# A nanobody interface with a Streptomyces allene oxide cyclase barrel-like protein

A binder at this site had to cover nonpolar strand residues while accommodating the glutamates and arginines among them, whose charges are costly to bury without partners. The target was an allene oxide cyclase barrel-like domain-containing protein from Streptomyces, and the binder was a nanobody. All structures and outcomes were computed predictions; no binding was measured.

Target sequence: MSDVGGRSCQVIHVESEELTTQCLITIELERGSLTMQSLWSGRTSSLDMAVTGGTGVYGNARGTARYWDIATPDERLRAEILR

Starting nanobody sequence: QVQLQESGGGLVQPGGSLRLSCAASGFTSGILTMSWVRQAPGEGREWVSSINIILDIKYYDDSVKGRFTIARDNVKNTLYLLMDSLKSDDTAVYYCTTIKLDEEEGEIKKVWGQGTQVTVSS

Predicted starting complex, target first:
Amino acid sequence: MSDVGGRSCQVIHVESEELTTQCLITIELERGSLTMQSLWSGRTSSLDMAVTGGTGVYGNARGTARYWDIATPDERLRAEILR
Amino acid sequence: QVQLQESGGGLVQPGGSLRLSCAASGFTSGILTMSWVRQAPGEGREWVSSINIILDIKYYDDSVKGRFTIARDNVKNTLYLLMDSLKSDDTAVYYCTTIKLDEEEGEIKKVWGQGTQVTVSS
Repeated sequence: MSDVGGRSCQVIHVESEELTTQCLITIELERGSLTMQSLWSGRTSSLDMAVTGGTGVYGNARGTARYWDIATPDERLRAEILR
Repeated sequence: QVQLQESGGGLVQPGGSLRLSCAASGFTSGILTMSWVRQAPGEGREWVSSINIILDIKYYDDSVKGRFTIARDNVKNTLYLLMDSLKSDDTAVYYCTTIKLDEEEGEIKKVWGQGTQVTVSS
């Protein structure tokens, strides 16, 4: 099995040494893929994402996802995806 | 399902180094975070290090910061733990684990490997 997705992030704002980036995120799944967009200010532990579409069974996906405590023992993800 | 296979453990003297590997195979779609967890005899599991593969965000337990390095080879779906300056307290079975998005429930699901033994002894 090959890699499971990717990201592309662009700096859109810099203030007082804090970077704000806009990220496009694609996650490959068994039956298609999901695409998401978010703003991310560096090393925040939480991330709000808009689900903007996908492929395969996710072709009409829309919704939101929130990711907490990324890469820590307390990591959590909740997604509300409408089809 | 995804399968995880650890390797690279062994016996090493204090101050020595090891590189652990975790090969992910099978259905690897939806993996979000890959982690190393260790368990010493008679003790609970201790989270060592993690990497979120989407955002490249890394975590290290305070006890290993500056000595251990987590890395991932995206092409080979292989997770590494580079362990330097090993101490007797690092003796444990080291497990590779992943957090994967469950497409049916929209929630995360954990998968565990079988572990590799690291023994630090003079």

Residues were numbered sequentially along each chain, not by an antibody scheme. Each variant was made from, and ranked against, the current lead. All substitutions were in the binder.

## CDR3 and the acidic target residues

The Ile99Asn+Glu103Asp variant looked like a large improvement in the prediction. In CDR3, Ile99 had rested against target Glu75, whereas Asn99 hydrogen-bonded to it, plausibly a better match for a carboxylate. Asp103 retained target Leu29 and Tyr58, left the like-charged target Glu30, and switched its salt bridge from target Arg31 to Arg83. Neither substitution was tested alone, and both were carried forward.

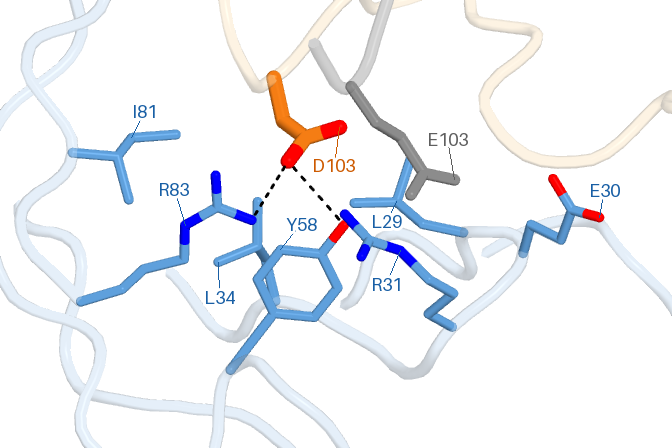
Glu103Asp near target Glu30, Arg31, Tyr58 and Arg83, with the old side chain gray, the new one orange and target residues blue. Throughout, dashed lines are the polar contacts of just the one model drawn; the discussion ignores those that don't recur across predictions.

## CDR1 and the neighboring loops

With Leu32Phe+Asn52Tyr, the nanobody was expected to bind far less tightly. Phe32 in CDR1 reached target Met36, Met49 and Leu77, while Tyr52 in CDR2 exchanged a hydrogen bond to target Tyr67 for bonds to Ala71 and Glu75. Binder Gly30 and Thr33 lost their bonds to target Glu28 and Glu75, respectively, suggesting that the rings displaced CDR1.

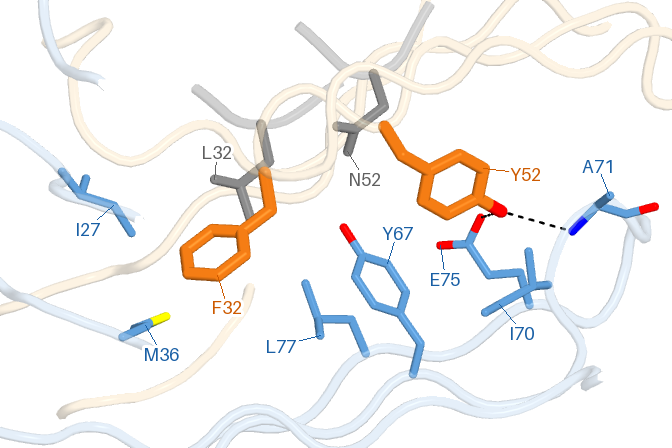
Leu32Phe+Asn52Tyr near target Ile27, Tyr67, Ile70 and Glu75.

Thr28Tyr+Thr33Tyr+Asp103Met gave a far looser predicted binder than the current lead. No reliable pose emerged. Thr28 had been peripheral, but Thr33 and Asp103 had hydrogen-bonded to target Glu75 and Tyr58, so replacing these short polar side chains may have been costly.

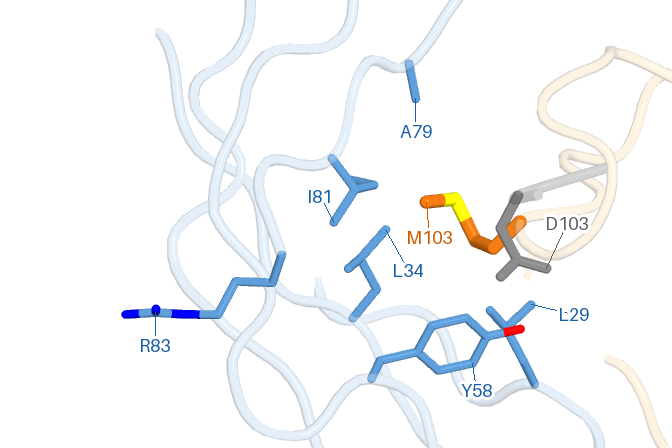
Asp103Met near target Leu29, Tyr58 and Arg83.

The Asn52Glu+Ile57Phe variant looked like a large step backward in the prediction, and its placement was uncertain. Asn52 had bonded to target Tyr67, and Ile57 had lain against target Trp40, Ile70 and Ala71. Either a new charge near target Glu75 or a bulky ring might have disturbed this region.

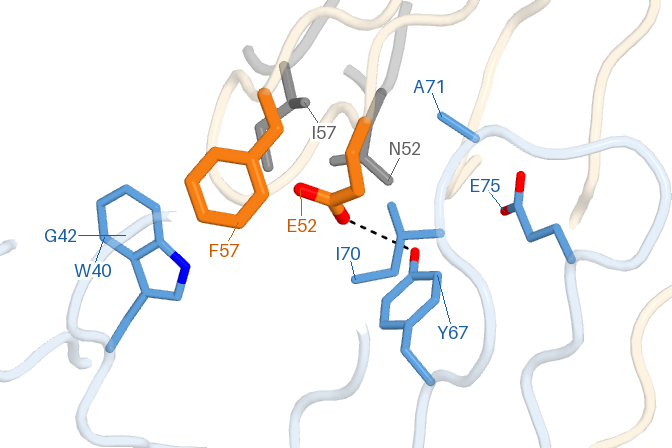
Asn52Glu+Ile57Phe near target Trp40, Tyr67, Ile70 and Glu75.

With Gly30Lys+Asp56Trp, much weaker binding was expected. The complex could not be modelled reliably. Asp56 had only grazed target Arg7, whereas Gly30 had formed a main-chain hydrogen bond with target Glu28, an approach that may have depended on glycine's small size.

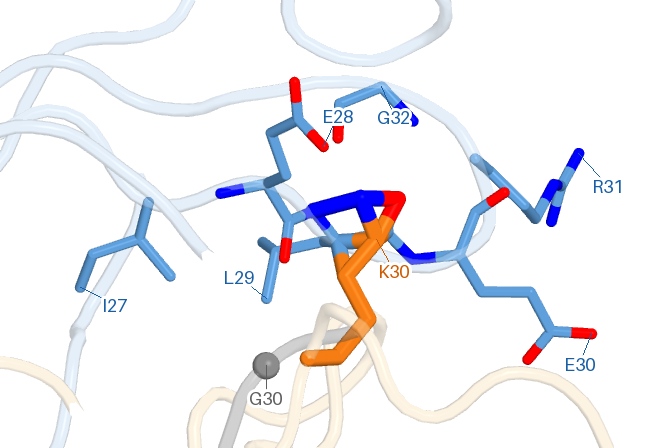
Gly30Lys near target Ile27, Glu28, Leu29 and Glu30.

## The CDR2 and CDR3 contact surfaces

Evaluation of Asp103Tyr+Glu107Val predicted a far looser binder than the current lead, with no dependable pose. Glu107 had scarcely reached target Leu77, while Asp103 had engaged target Tyr58 and Arg83. Loss of the latter carboxylate was a possible cause, though not an isolated one.

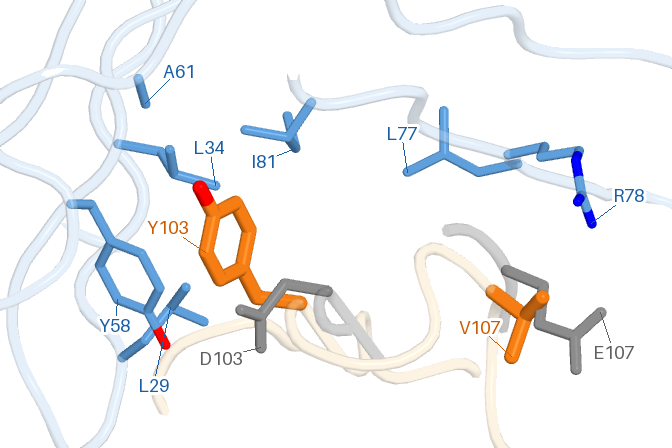
Asp103Tyr+Glu107Val near target Leu29, Tyr58, Leu77 and Arg78.

As modelled, Thr28His+Tyr59Gln+Ile108Val looked like a major setback. His28 remained peripheral. Tyr59 had covered target Ala71, Thr72 and Pro73, but Gln59 reached only the alanine. Val108 gave up isoleucine's contacts with target Glu75 and Arg76. Both smaller side chains apparently left useful surface uncovered.

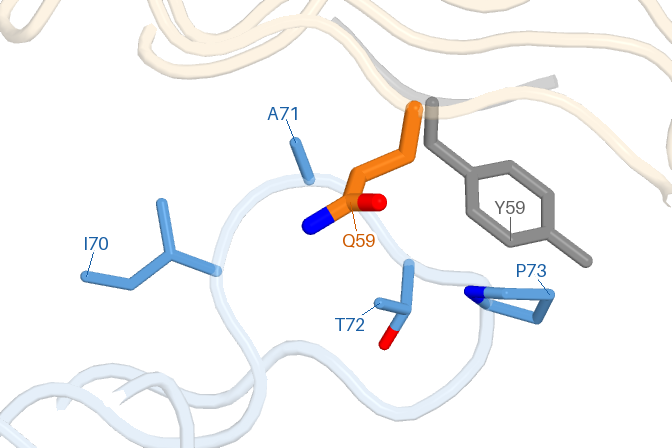
Tyr59Gln near target Ala71, Thr72 and Pro73.

With Leu55Phe+Asp103Glu, the nanobody was expected to bind more tightly. Phe55 kept leucine's contacts with target Ile25 and Ile70 and added Trp40 and Leu47, consistent with a broad ring filling this hydrophobic patch. The restored Glu103 still held target Leu29 and Tyr58, without the salt bridge to Arg83. Their contributions were not separated, and both entered the current lead.

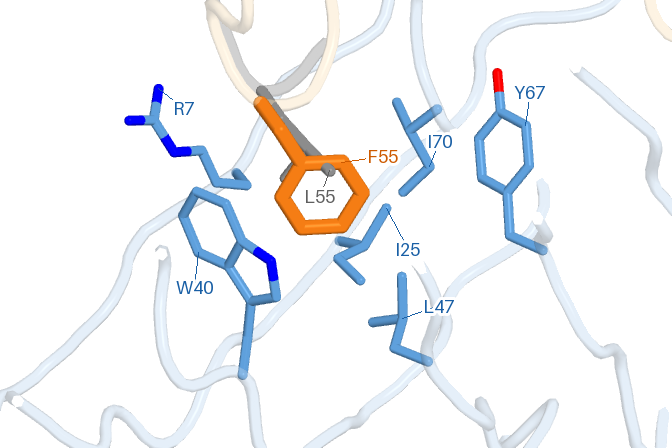
Leu55Phe near target Ile25, Trp40, Leu47 and Ile70.

Asn52Ser+Tyr59Arg yielded a far looser predicted binder than the current lead. Ser52 bonded to target Glu75 instead of Tyr67, and Arg59 gained a bond to the target Ile70 backbone but lost Pro73. Binder Leu32 also left target Ile27 and Tyr67, suggesting that the new polar contacts did not repay the lost packing.

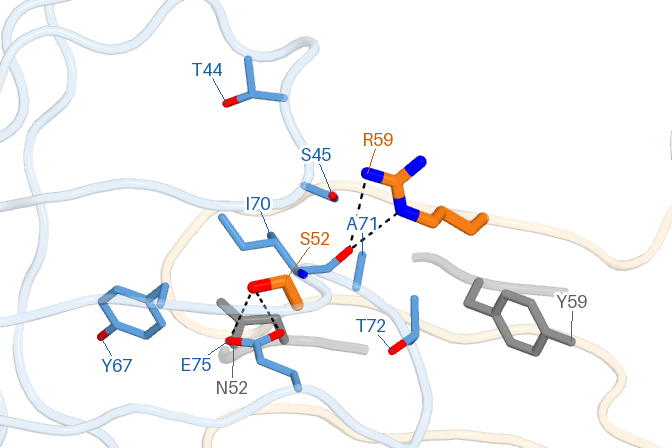
Asn52Ser+Tyr59Arg near target Tyr67, Ile70, Ala71 and Glu75.

The Thr28Ile+Ile53Leu+Ile108Leu variant looked like an improvement in the prediction. Ile28 stayed at the margin, while Leu53 met target Val4, where isoleucine had lacked a steady contact. Leu108 retained target Glu75 and Arg76 and added Leu77. Leucine's branching farther from the backbone may have improved the fit at either position. All three substitutions were carried forward.

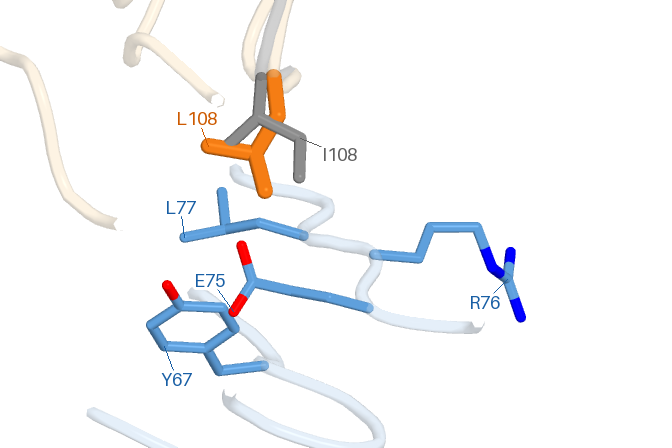
Ile108Leu near target Glu75, Arg76 and Leu77.

## Target Glu75 and the Trp40 patch

With Thr33Pro+Phe55Ser, binding was expected to weaken greatly, and no pose was well defined. Proline lacked the hydroxyl that Thr33 had offered target Glu75. Serine was probably too small and polar to replace the ring that had lain against target Ile25, Trp40 and Leu47.

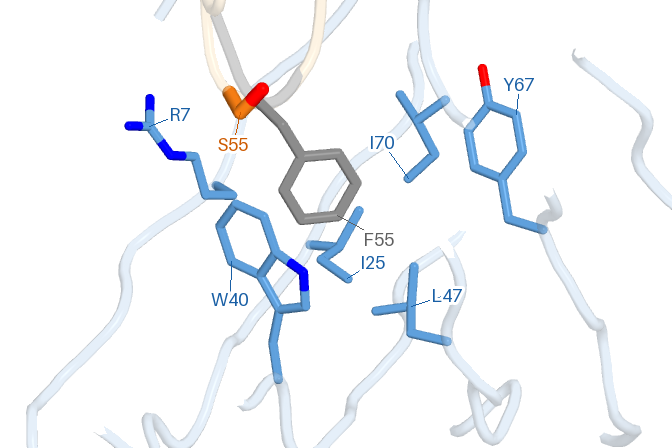
Phe55Ser, laid onto the earlier design's pose, near target Ile25, Trp40 and Leu47.

The Asn99Pro+Leu108Val variant looked like a large computed step backward and could not be placed with confidence. Proline removed the Asn99 amide that had faced target Glu75 and may have distorted CDR3. Valine shortened a side chain that had spanned target Glu75, Arg76 and Leu77.

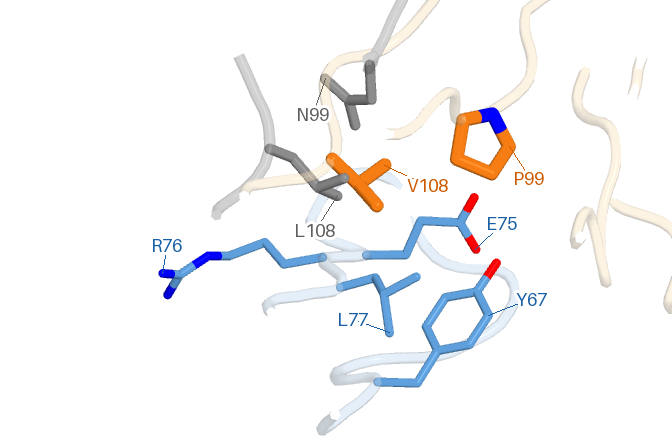
Asn99Pro+Leu108Val near target Tyr67, Glu75, Arg76 and Leu77.

Evaluation of Ile28Leu+Phe55Asp+Glu105Trp predicted a far looser binder than the current lead. The binding geometry was unresolved. Ile28 had been marginal, and Glu105 had bonded through its backbone to target Arg78. Replacing Phe55 with a carboxylate in largely hydrophobic surroundings was a plausible liability, although the other substitutions could have contributed.

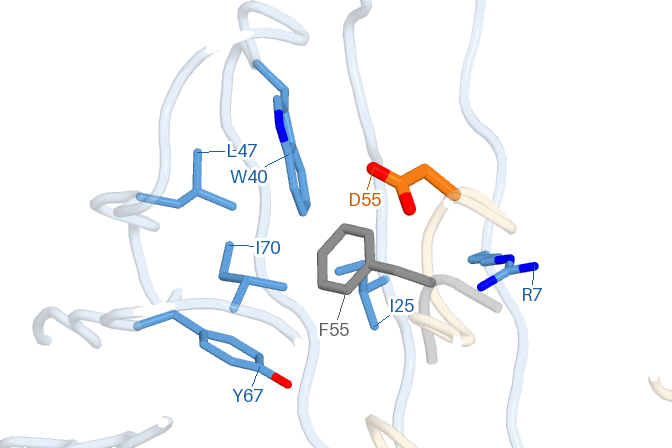
Phe55Asp near target Arg7, Ile25, Trp40 and Leu47.

## The target strands and flanking loops

With Ser50Met+Glu103Trp, the nanobody was expected to bind less tightly. Met50 spread over target Ala71, Thr72 and Pro73 but lost serine's bond to the Ala71 backbone. Trp103 added target Leu34, Val51 and Ile81 but lost the bond to Tyr58. Binder Ile57 and Tyr59 also shed contacts, and the added nonpolar surface apparently did not compensate.

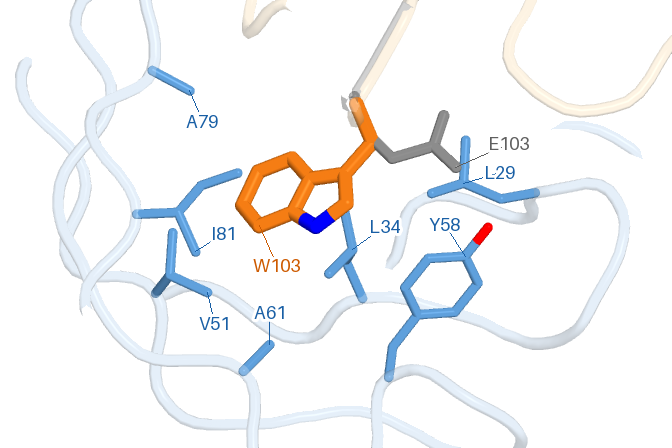
Glu103Trp near target Leu29, Leu34, Val51, Tyr58 and Ile81.

As modelled, Leu32Arg+Gly106Glu looked like a large step backward. Leu32 had covered target Ile27 and Tyr67, whereas Arg32 merely brushed Val4. Glu106 lost glycine's main-chain bond with target Ala79 and only grazed Arg83. Long, charged side chains seemed ill suited to both nonpolar packing and close backbone pairing.

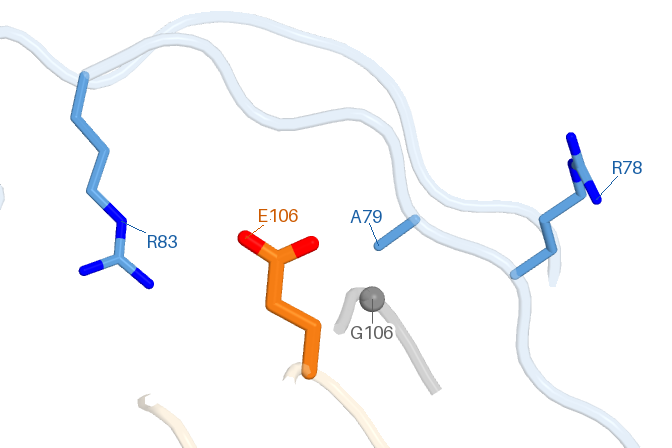
Gly106Glu near target Arg78, Ala79 and Arg83.

Ile54Leu+Glu107Tyr+Leu108Asp gave a far looser predicted binder than the current lead. Residue 54 moved from target Gly5 and Gly6 to Ile25, Ile27 and Tyr67. Tyr107 settled against target Arg78, and Asp108 traded some of leucine's packing for backbone bonds and a salt bridge with target Arg76. These gains did not explain the outcome, although contacts lost by binder Ser29, Leu32 and Ser50 suggested a wider shift.

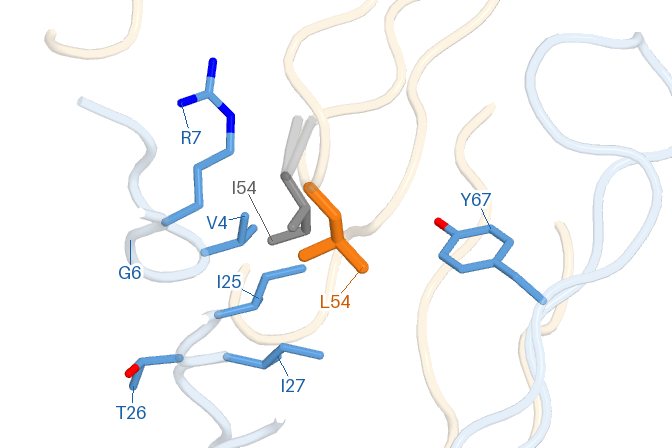
Ile54Leu near target Gly6, Ile25, Ile27 and Tyr67.

## The whole interface

The best design carried Thr28Ile+Ile53Leu+Leu55Phe+Ile99Asn+Ile108Leu. It ranked far above the start, and its interface was predicted with confidence.

Final nanobody sequence: QVQLQESGGGLVQPGGSLRLSCAASGFISGILTMSWVRQAPGEGREWVSSINLIFDIKYYDDSVKGRFTIARDNVKNTLYLLMDSLKSDDTAVYYCTTNKLDEEEGELKKVWGQGTQVTVSS

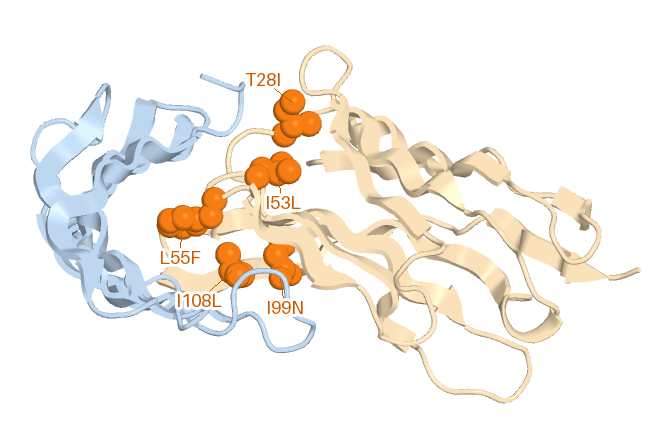
The final complex, with the target pale blue, the binder pale orange and side chains that differ from the start shown as orange spheres.

The predictions favored an aromatic ring at binder position 55 against target Ile25, Trp40 and Leu47, supported by binder Ile57, and tyrosine at 59 over the target Ala71–Pro73 loop. They favored leucines at binder positions 32, 53 and 108, facing target Ile27, Val4 and Leu77, respectively. The preferred polar partners were binder Thr33 and Asn99 for target Glu75, Ser50 for target Ala71, Asn52 for target Tyr67, and either acidic residue at 103 for target Tyr58. Binder Gly30 and Gly106 supplied backbone pairing.

The predictions disfavored variants that replaced those glycines, put charge at binder positions 32, 55 or 108, shortened 55, 59 or 108, introduced proline at 33 or 99, or exchanged compact hydrogen-bonding groups for bulk. Because substitutions were always combined, each positional preference remained an inference.